Fitting a nanobody to the helix and strand of HypA

The surface that the nanobody covered on HypA, a bacterial nickel chaperone for hydrogenase maturation, consisted of one face of a helix, a neighbouring stretch of strand and the tail that followed it. All structures described here were predicted, and the verdicts on binding were computed from their interfaces rather than measured.

HypA sequence: MHEQSLINNLMDKIAEQAKIHGANKVTEVHVWLGALSHMSPEHFKEHFDISAKDTLTDGAKLKIETSTDIHDPNAHDILLRNVQIEIEGE

Starting nanobody, numbered sequentially along the chain: EVQLQASGGGLVQPGGSLRLSCAASGIPFSKEVMSWYRQAPGKQREVVATISPRGGTKYQDSVEGRFTISRDMAKNTVYLQMNSLKPEDTAVYFCNAGIGLDDDGGYWGQGTQVTVSS

In silico complex, binder last:
Amino acid sequence: MHEQSLINNLMDKIAEQAKIHGANKVTEVHVWLGALSHMSPEHFKEHFDISAKDTLTDGAKLKIETSTDIHDPNAHDILLRNVQIEIEGE
Amino acid sequence: EVQLQASGGGLVQPGGSLRLSCAASGIPFSKEVMSWYRQAPGKQREVVATISPRGGTKYQDSVEGRFTISRDMAKNTVYLQMNSLKPEDTAVYFCNAGIGLDDDGGYWGQGTQVTVSS
């Protein structure tokens, strides 16, 4: 349940930024996984791909950074580092 | 290393114009969404204009028709042409590559001050 809350929060952040910037597609998502988030890159990718399906984020390239520092102030969290988008031209 | 340097700010009278420049290095410029943001004292940073890798653009409603985002691929530079400036446009202006949410300072640079005052 905690891990799904982290994924839901991440997807909400992505959707909000896509709206603000006028995206018609999210093409890349760069995340940082805290050492105590308890997610491997493979586990994260599975959940991300499921959550992204049929959204503007569907099929986005995923860049995953991981941390081993259990003392990092964000060790329990997933950080959204960067998002790439396309905007429909005229 | 990634570097984004915004410049071209200054003091102008209402109705004046400025052109901001953002030179970028250390990024695949042609593949990056580029944005201009601004932050007025005591307010949150807000997006002003965005240009996608394929050239689509989006503007904040309050600046649409007055501001134009563009880029020069040969110079790895994004521009913001600001016309019909108003006191409400007074802010520090920043450029950014990608849509950075959890700011660690890597893509934000120093910004450039724009002051519109009679």

The binder's CDR3 lay along the strand. Its Ile99 made a backbone hydrogen bond with target Val83 and nestled among Gln17, His21, Val83 and Ile85, while its Asp102 bonded to the backbone of target Leu80. CDR1 met target Gln84, and CDR2 reached from His21 to Glu86 and Ile87. Each round edited the best design so far, called the template.

Round 1 put phenylalanine in place of Ile99 and serine in place of Gly100, and the result was expected to be a much weaker binder. The ring kept the contacts of isoleucine, and serine, like glycine, only brushed target Arg81. Binder Asp102, however, lost its packing and backbone pairing with target Leu80, suggesting that one or both edits had disturbed the loop.

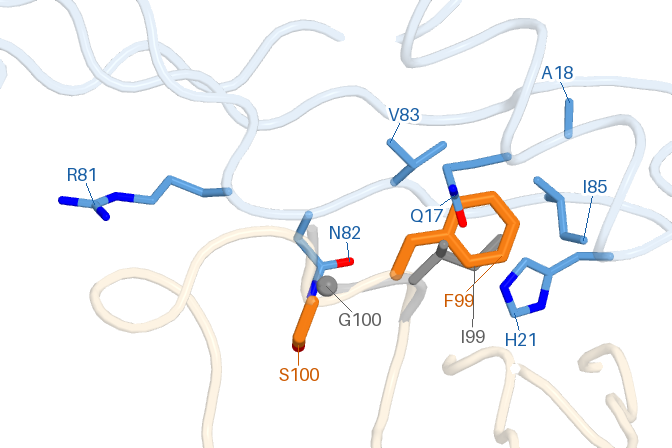
Phenylalanine in place of Ile99 and serine in place of Gly100 near target Gln17, His21 and Val83, with old side chains gray, new ones orange and target residues blue. Dashes in these pictures mark polar contacts in a single prediction; some don't hold up in repeat predictions, and the text doesn't count them.

With isoleucine in place of Ser35 and threonine in place of Asp104, round 2 was expected to bind about as well as the template, which was retained. Both positions went from little or no contact to packing, against target His21 and Arg81 respectively, and binder Asp103 gained a salt bridge to target Lys13. Losses may have offset these gains, including the hydrogen bond from binder Tyr37 to His21 and the backbone pairing of Asp102 with target Leu80.

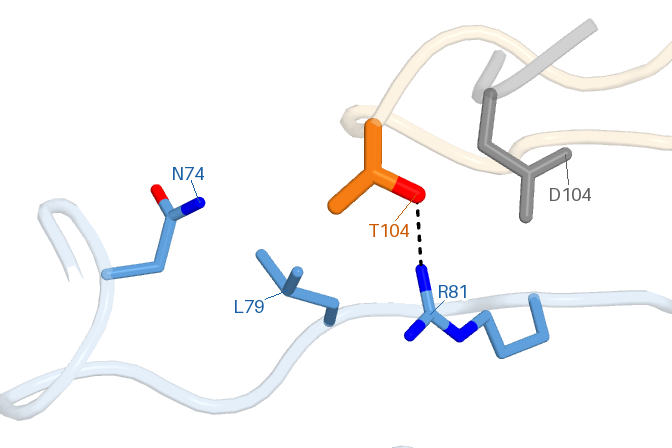
Threonine in place of Asp104, beside target Leu79 and Arg81.

Glutamine in place of Gly56, in round 3, was predicted to make a far weaker binder. The glycine had grazed target Ile87, Glu88 and Gly89, whereas the variant could not be placed reliably on HypA. A side chain may have crowded the tail, or CDR2 may have needed a backbone shape that glycine adopts most easily.

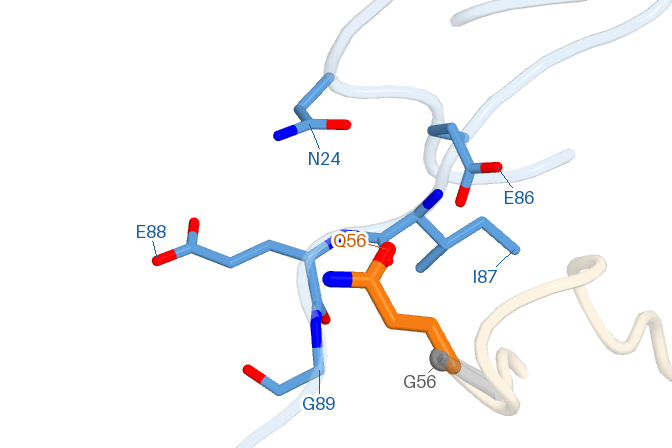
Glutamine in place of Gly56, laid onto the template's pose near target Ile87, Glu88 and Gly89.

Round 4 tried threonine in place of Pro53 and was expected to yield a much weaker binder. Proline had rested against target Glu86, but threonine found no lasting contact, and binder Asp102 stopped packing against target Leu80. Because its ring restricts the backbone, proline may also have held CDR2 in shape.

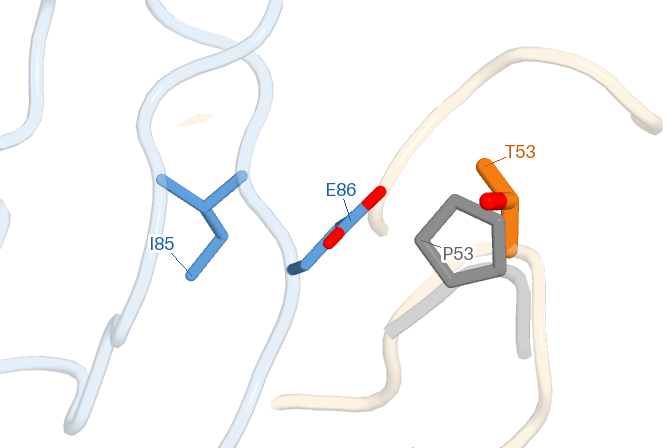
Threonine in place of Pro53, with target Ile85 and Glu86.

Round 5 combined tyrosine in place of Thr50 with histidine in place of Gly56, for a far weaker predicted binder. Threonine had hydrogen-bonded to target His21 and fitted against both His21 and Ile87. The variant had no trustworthy bound arrangement, and since losing Gly56 had been costly alone, the tyrosine's share was unknown.

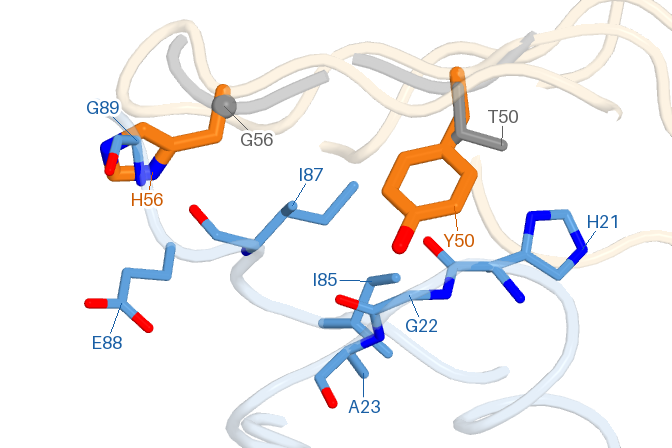
Tyrosine in place of Thr50 and histidine in place of Gly56, overlaid on the template's pose by target His21 and Ile87.

Tyrosine in place of Ile99 and isoleucine in place of Leu101 were expected to make round 6 a much weaker binder. Tyrosine lay against target Arg81 and Asn82, giving up the site between helix and strand and the backbone bond to Val83. Leu101 had touched target Lys13, Gln17 and Leu80, but its replacement only skimmed Gln17, and binder Asp102 lost its bonds to Leu80. Together the edits appeared to have unseated CDR3.

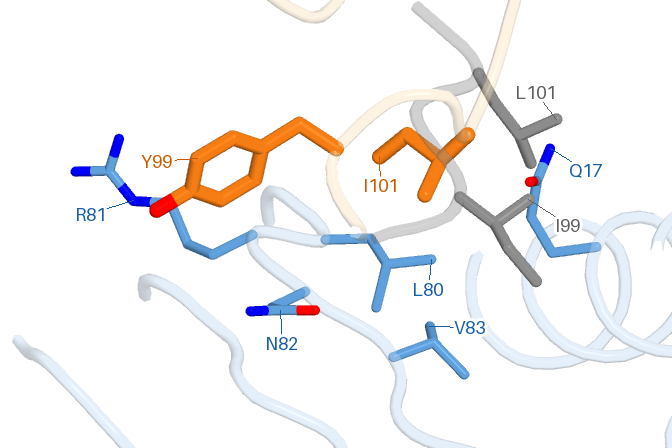
Tyrosine in place of Ile99 and isoleucine in place of Leu101 near target Gln17, Arg81 and Asn82, with the old binder laid onto the new pose.

In round 7, methionine in place of Gly56 and tyrosine in place of Asp102 gave a design expected to bind far more weakly. Aspartate had lain against target Leu79 and Leu80, but the new placement was too uncertain to interpret. Removing the glycine could have been enough to explain this.

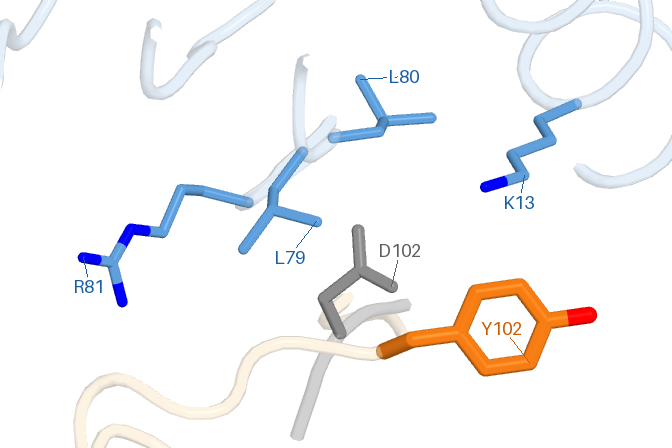
Tyrosine in place of Asp102, near target Lys13, Leu79 and Leu80.

Round 8, with tyrosine in place of Arg54, was expected to be a much weaker binder. Arginine had packed against target Glu86 and bonded to it through its own backbone, while tyrosine merely grazed Glu90. Binder Asp102 also lost contacts with target Leu79 and Leu80. A flexible, positive side chain plausibly suited the acidic tail better than a neutral ring.

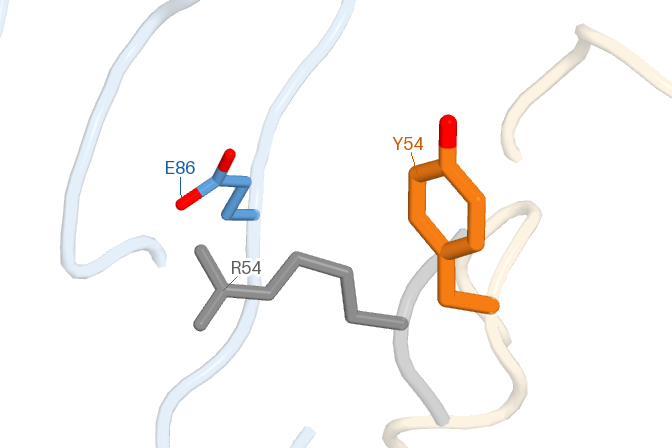
Tyrosine in place of Arg54, beside target Glu86.

Round 9, with glycine in place of Asp103, was expected to be a stronger binder. Aspartate had made no steady contact and glycine only brushed target Arg81, but the backbone of binder Ile99 gained a hydrogen bond to target Asn82. The benefit was probably indirect, with glycine letting the loop settle against the strand. This design became the template.

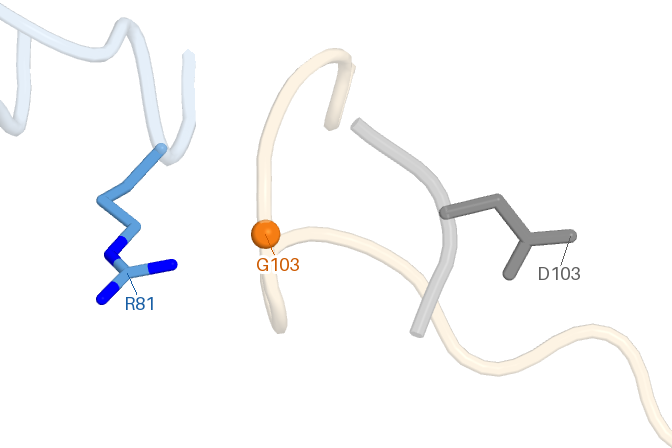
Glycine in place of Asp103 near target Arg81, with the old binder laid onto the new pose.

Aspartate in place of Gly56 followed in round 10, and a far weaker binder was predicted. Glycine's light touch on the target's tail gave way to an unreliable placement. Repulsion from nearby target glutamates was possible, but neutral glutamine had fared similarly, so size or backbone shape seemed the likelier cause.

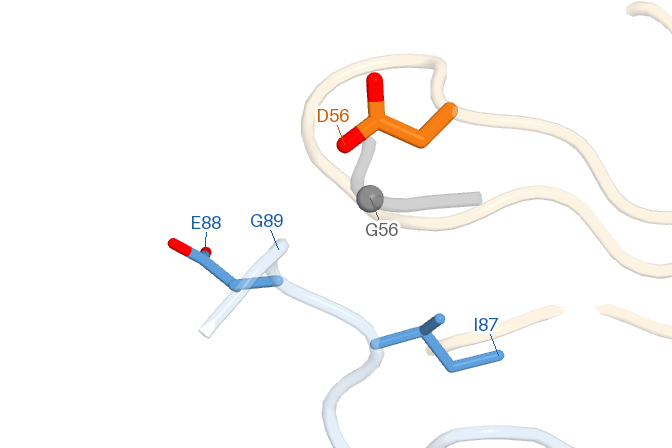
Aspartate in place of Gly56, with target Ile87, Glu88 and Gly89.

Round 11 paired tyrosine in place of Pro53 with alanine in place of Gly56 and was expected to bind much more weakly. Alanine packed against target Ile87 and Glu90, but tyrosine lost proline's light contact with Ile85 and Glu86. Binder Val33 also let go of target Gln84, and binder Ser52 gained a bond to Glu90 while losing its packing on Glu86. New contacts with the tail apparently did not repay losses along the strand.

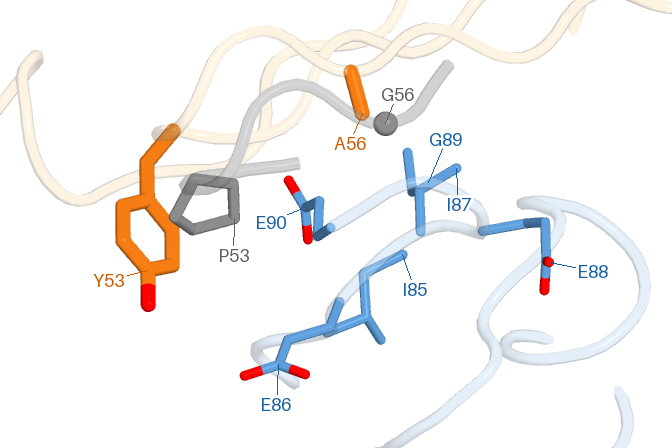
Alanine in place of Gly56 and tyrosine in place of Pro53, along target Ile85 to Glu90.

Glutamate in place of Lys31 and leucine in place of Gly105 made round 12 a weaker binder in the prediction. Position 31 scarcely touched target Gln84 before or after, and leucine added packing against target Arg81 where glycine had none. These contacts did not explain the decline.

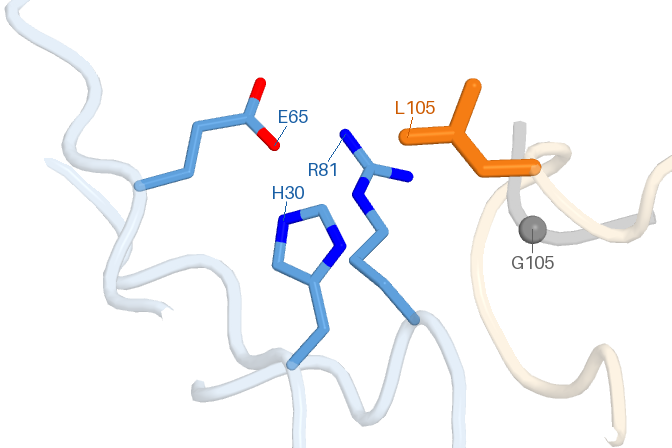
Leucine in place of Gly105, near target His30, Glu65 and Arg81.

Glutamine in place of Glu32 and glutamate in place of Asp102 were expected to make round 13 a stronger binder. Glutamine kept the hydrogen bond to target Gln84. Glutamate preserved the template's salt bridge to target Lys13 and its bonds to Leu80, while its longer side chain packed against Lys13 instead of Leu79. Binder Leu101 and Ala97 gained backbone bonds to target Leu80 and Asn82 respectively, although other contacts went, including the bond from Ile99 to Asn82. The added reach may have eased pairing with the strand, but neither edit was tested alone. Both were carried into the template.

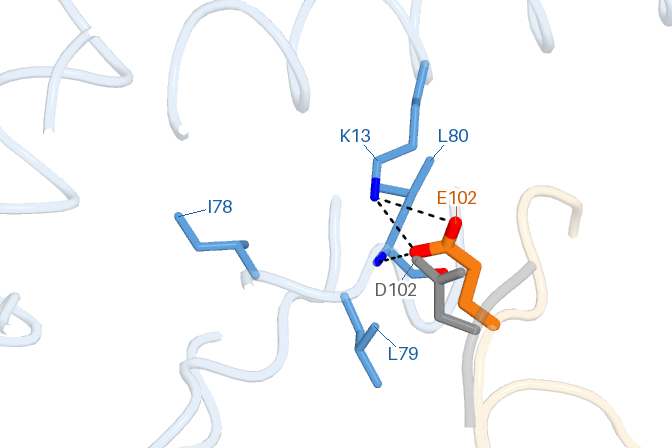
Glutamate in place of Asp102, with target Lys13, Leu79 and Leu80.

Round 14 introduced asparagine in place of Ser52 and lysine in place of Gly56, giving a much weaker predicted binder. Serine had hydrogen-bonded to target Glu86 and the backbone of Ile87. Asparagine hardly reached Ile87, and lysine held no contact. The nanobody shifted, and its Val33 and Ser35 lost their respective bonds to target Gln84 and His21.

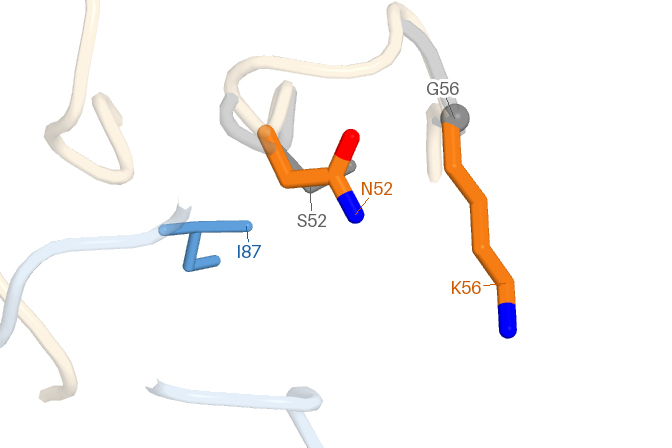
Asparagine in place of Ser52 and lysine in place of Gly56 near target Ile87, with the old binder laid onto the new pose.

Lysine in place of Gly100, in round 15, was expected to produce a far weaker binder. Neither residue made more than glancing contact. Its CDR3 neighbours gained packing, but binder Val33 lost packing against target Gln84, and Ser35 and Tyr37 lost contacts with target His21. As with serine earlier, a side chain here may have altered how the loop sat.

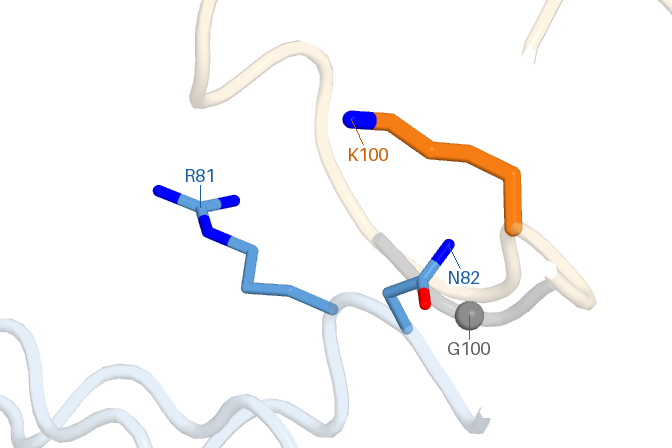
Lysine in place of Gly100 near target Arg81 and Asn82, with the old binder laid onto the new pose.

In round 16, tyrosine in place of Pro53 and methionine in place of Gly103 were expected to give a much weaker binder. Tyrosine exchanged proline's packing against target Glu86 for faint contact with Thr27 and Ile85, and binder Ser52 lost its hold on Glu86. Methionine lacked even glycine's brush with target Arg81. The losses pointed toward CDR2, though either edit could have contributed.

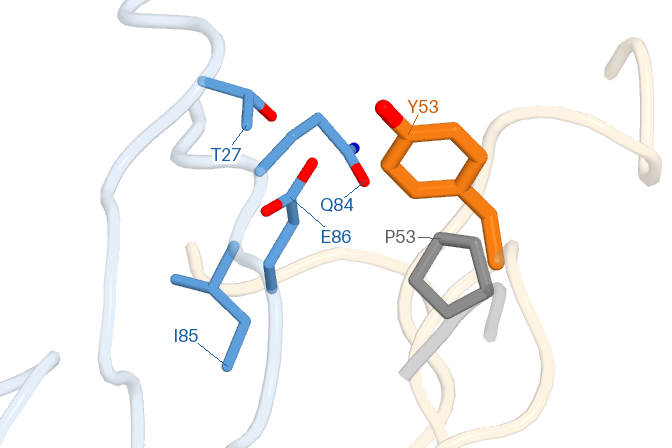
Tyrosine in place of Pro53, among target Thr27, Ile85 and Glu86.

The best design was that of round 13, carrying glutamine in place of Glu32, glutamate in place of Asp102 and glycine in place of Asp103. It was expected to be a much stronger binder than the starting nanobody, and its interface was modelled with confidence.

Final sequence: EVQLQASGGGLVQPGGSLRLSCAASGIPFSKQVMSWYRQAPGKQREVVATISPRGGTKYQDSVEGRFTISRDMAKNTVYLQMNSLKPEDTAVYFCNAGIGLEGDGGYWGQGTQVTVSS

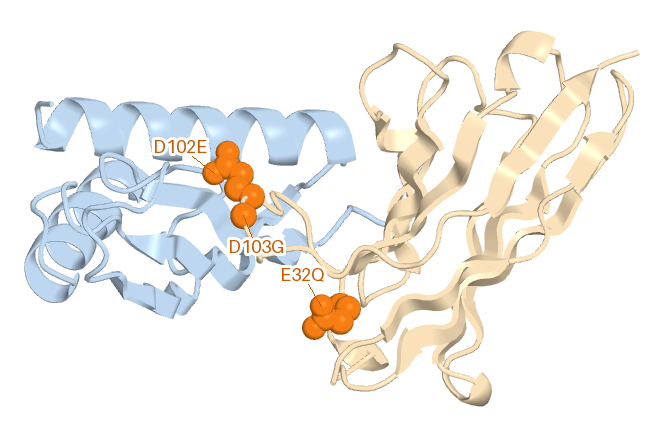
The whole final complex, with HypA pale blue, the nanobody pale orange and side chains that differ from the start as orange spheres.

Overall, the predictions favored a binder that followed HypA's strand with backbone hydrogen bonds while holding the adjacent helix. In CDR3 this meant an aliphatic Ile99 between helix and strand, Leu101 paired with the strand backbone, an acidic residue at 102 reaching target Lys13, and glycines at 100 and 103. Binder Gln32 and Val33 held target Gln84, while the small hydroxyl side chains of Ser35, Thr50 and Ser52 bonded to target His21 or Glu86. The predictions also favored keeping Pro53, Arg54 and especially Gly56 in CDR2. They disfavored side chains at 56 or 100, and every design that brought a new aromatic ring into CDR2 or CDR3, although most of those rings arrived with a second edit. On this surface, a close backbone fit appeared to matter more than added bulk.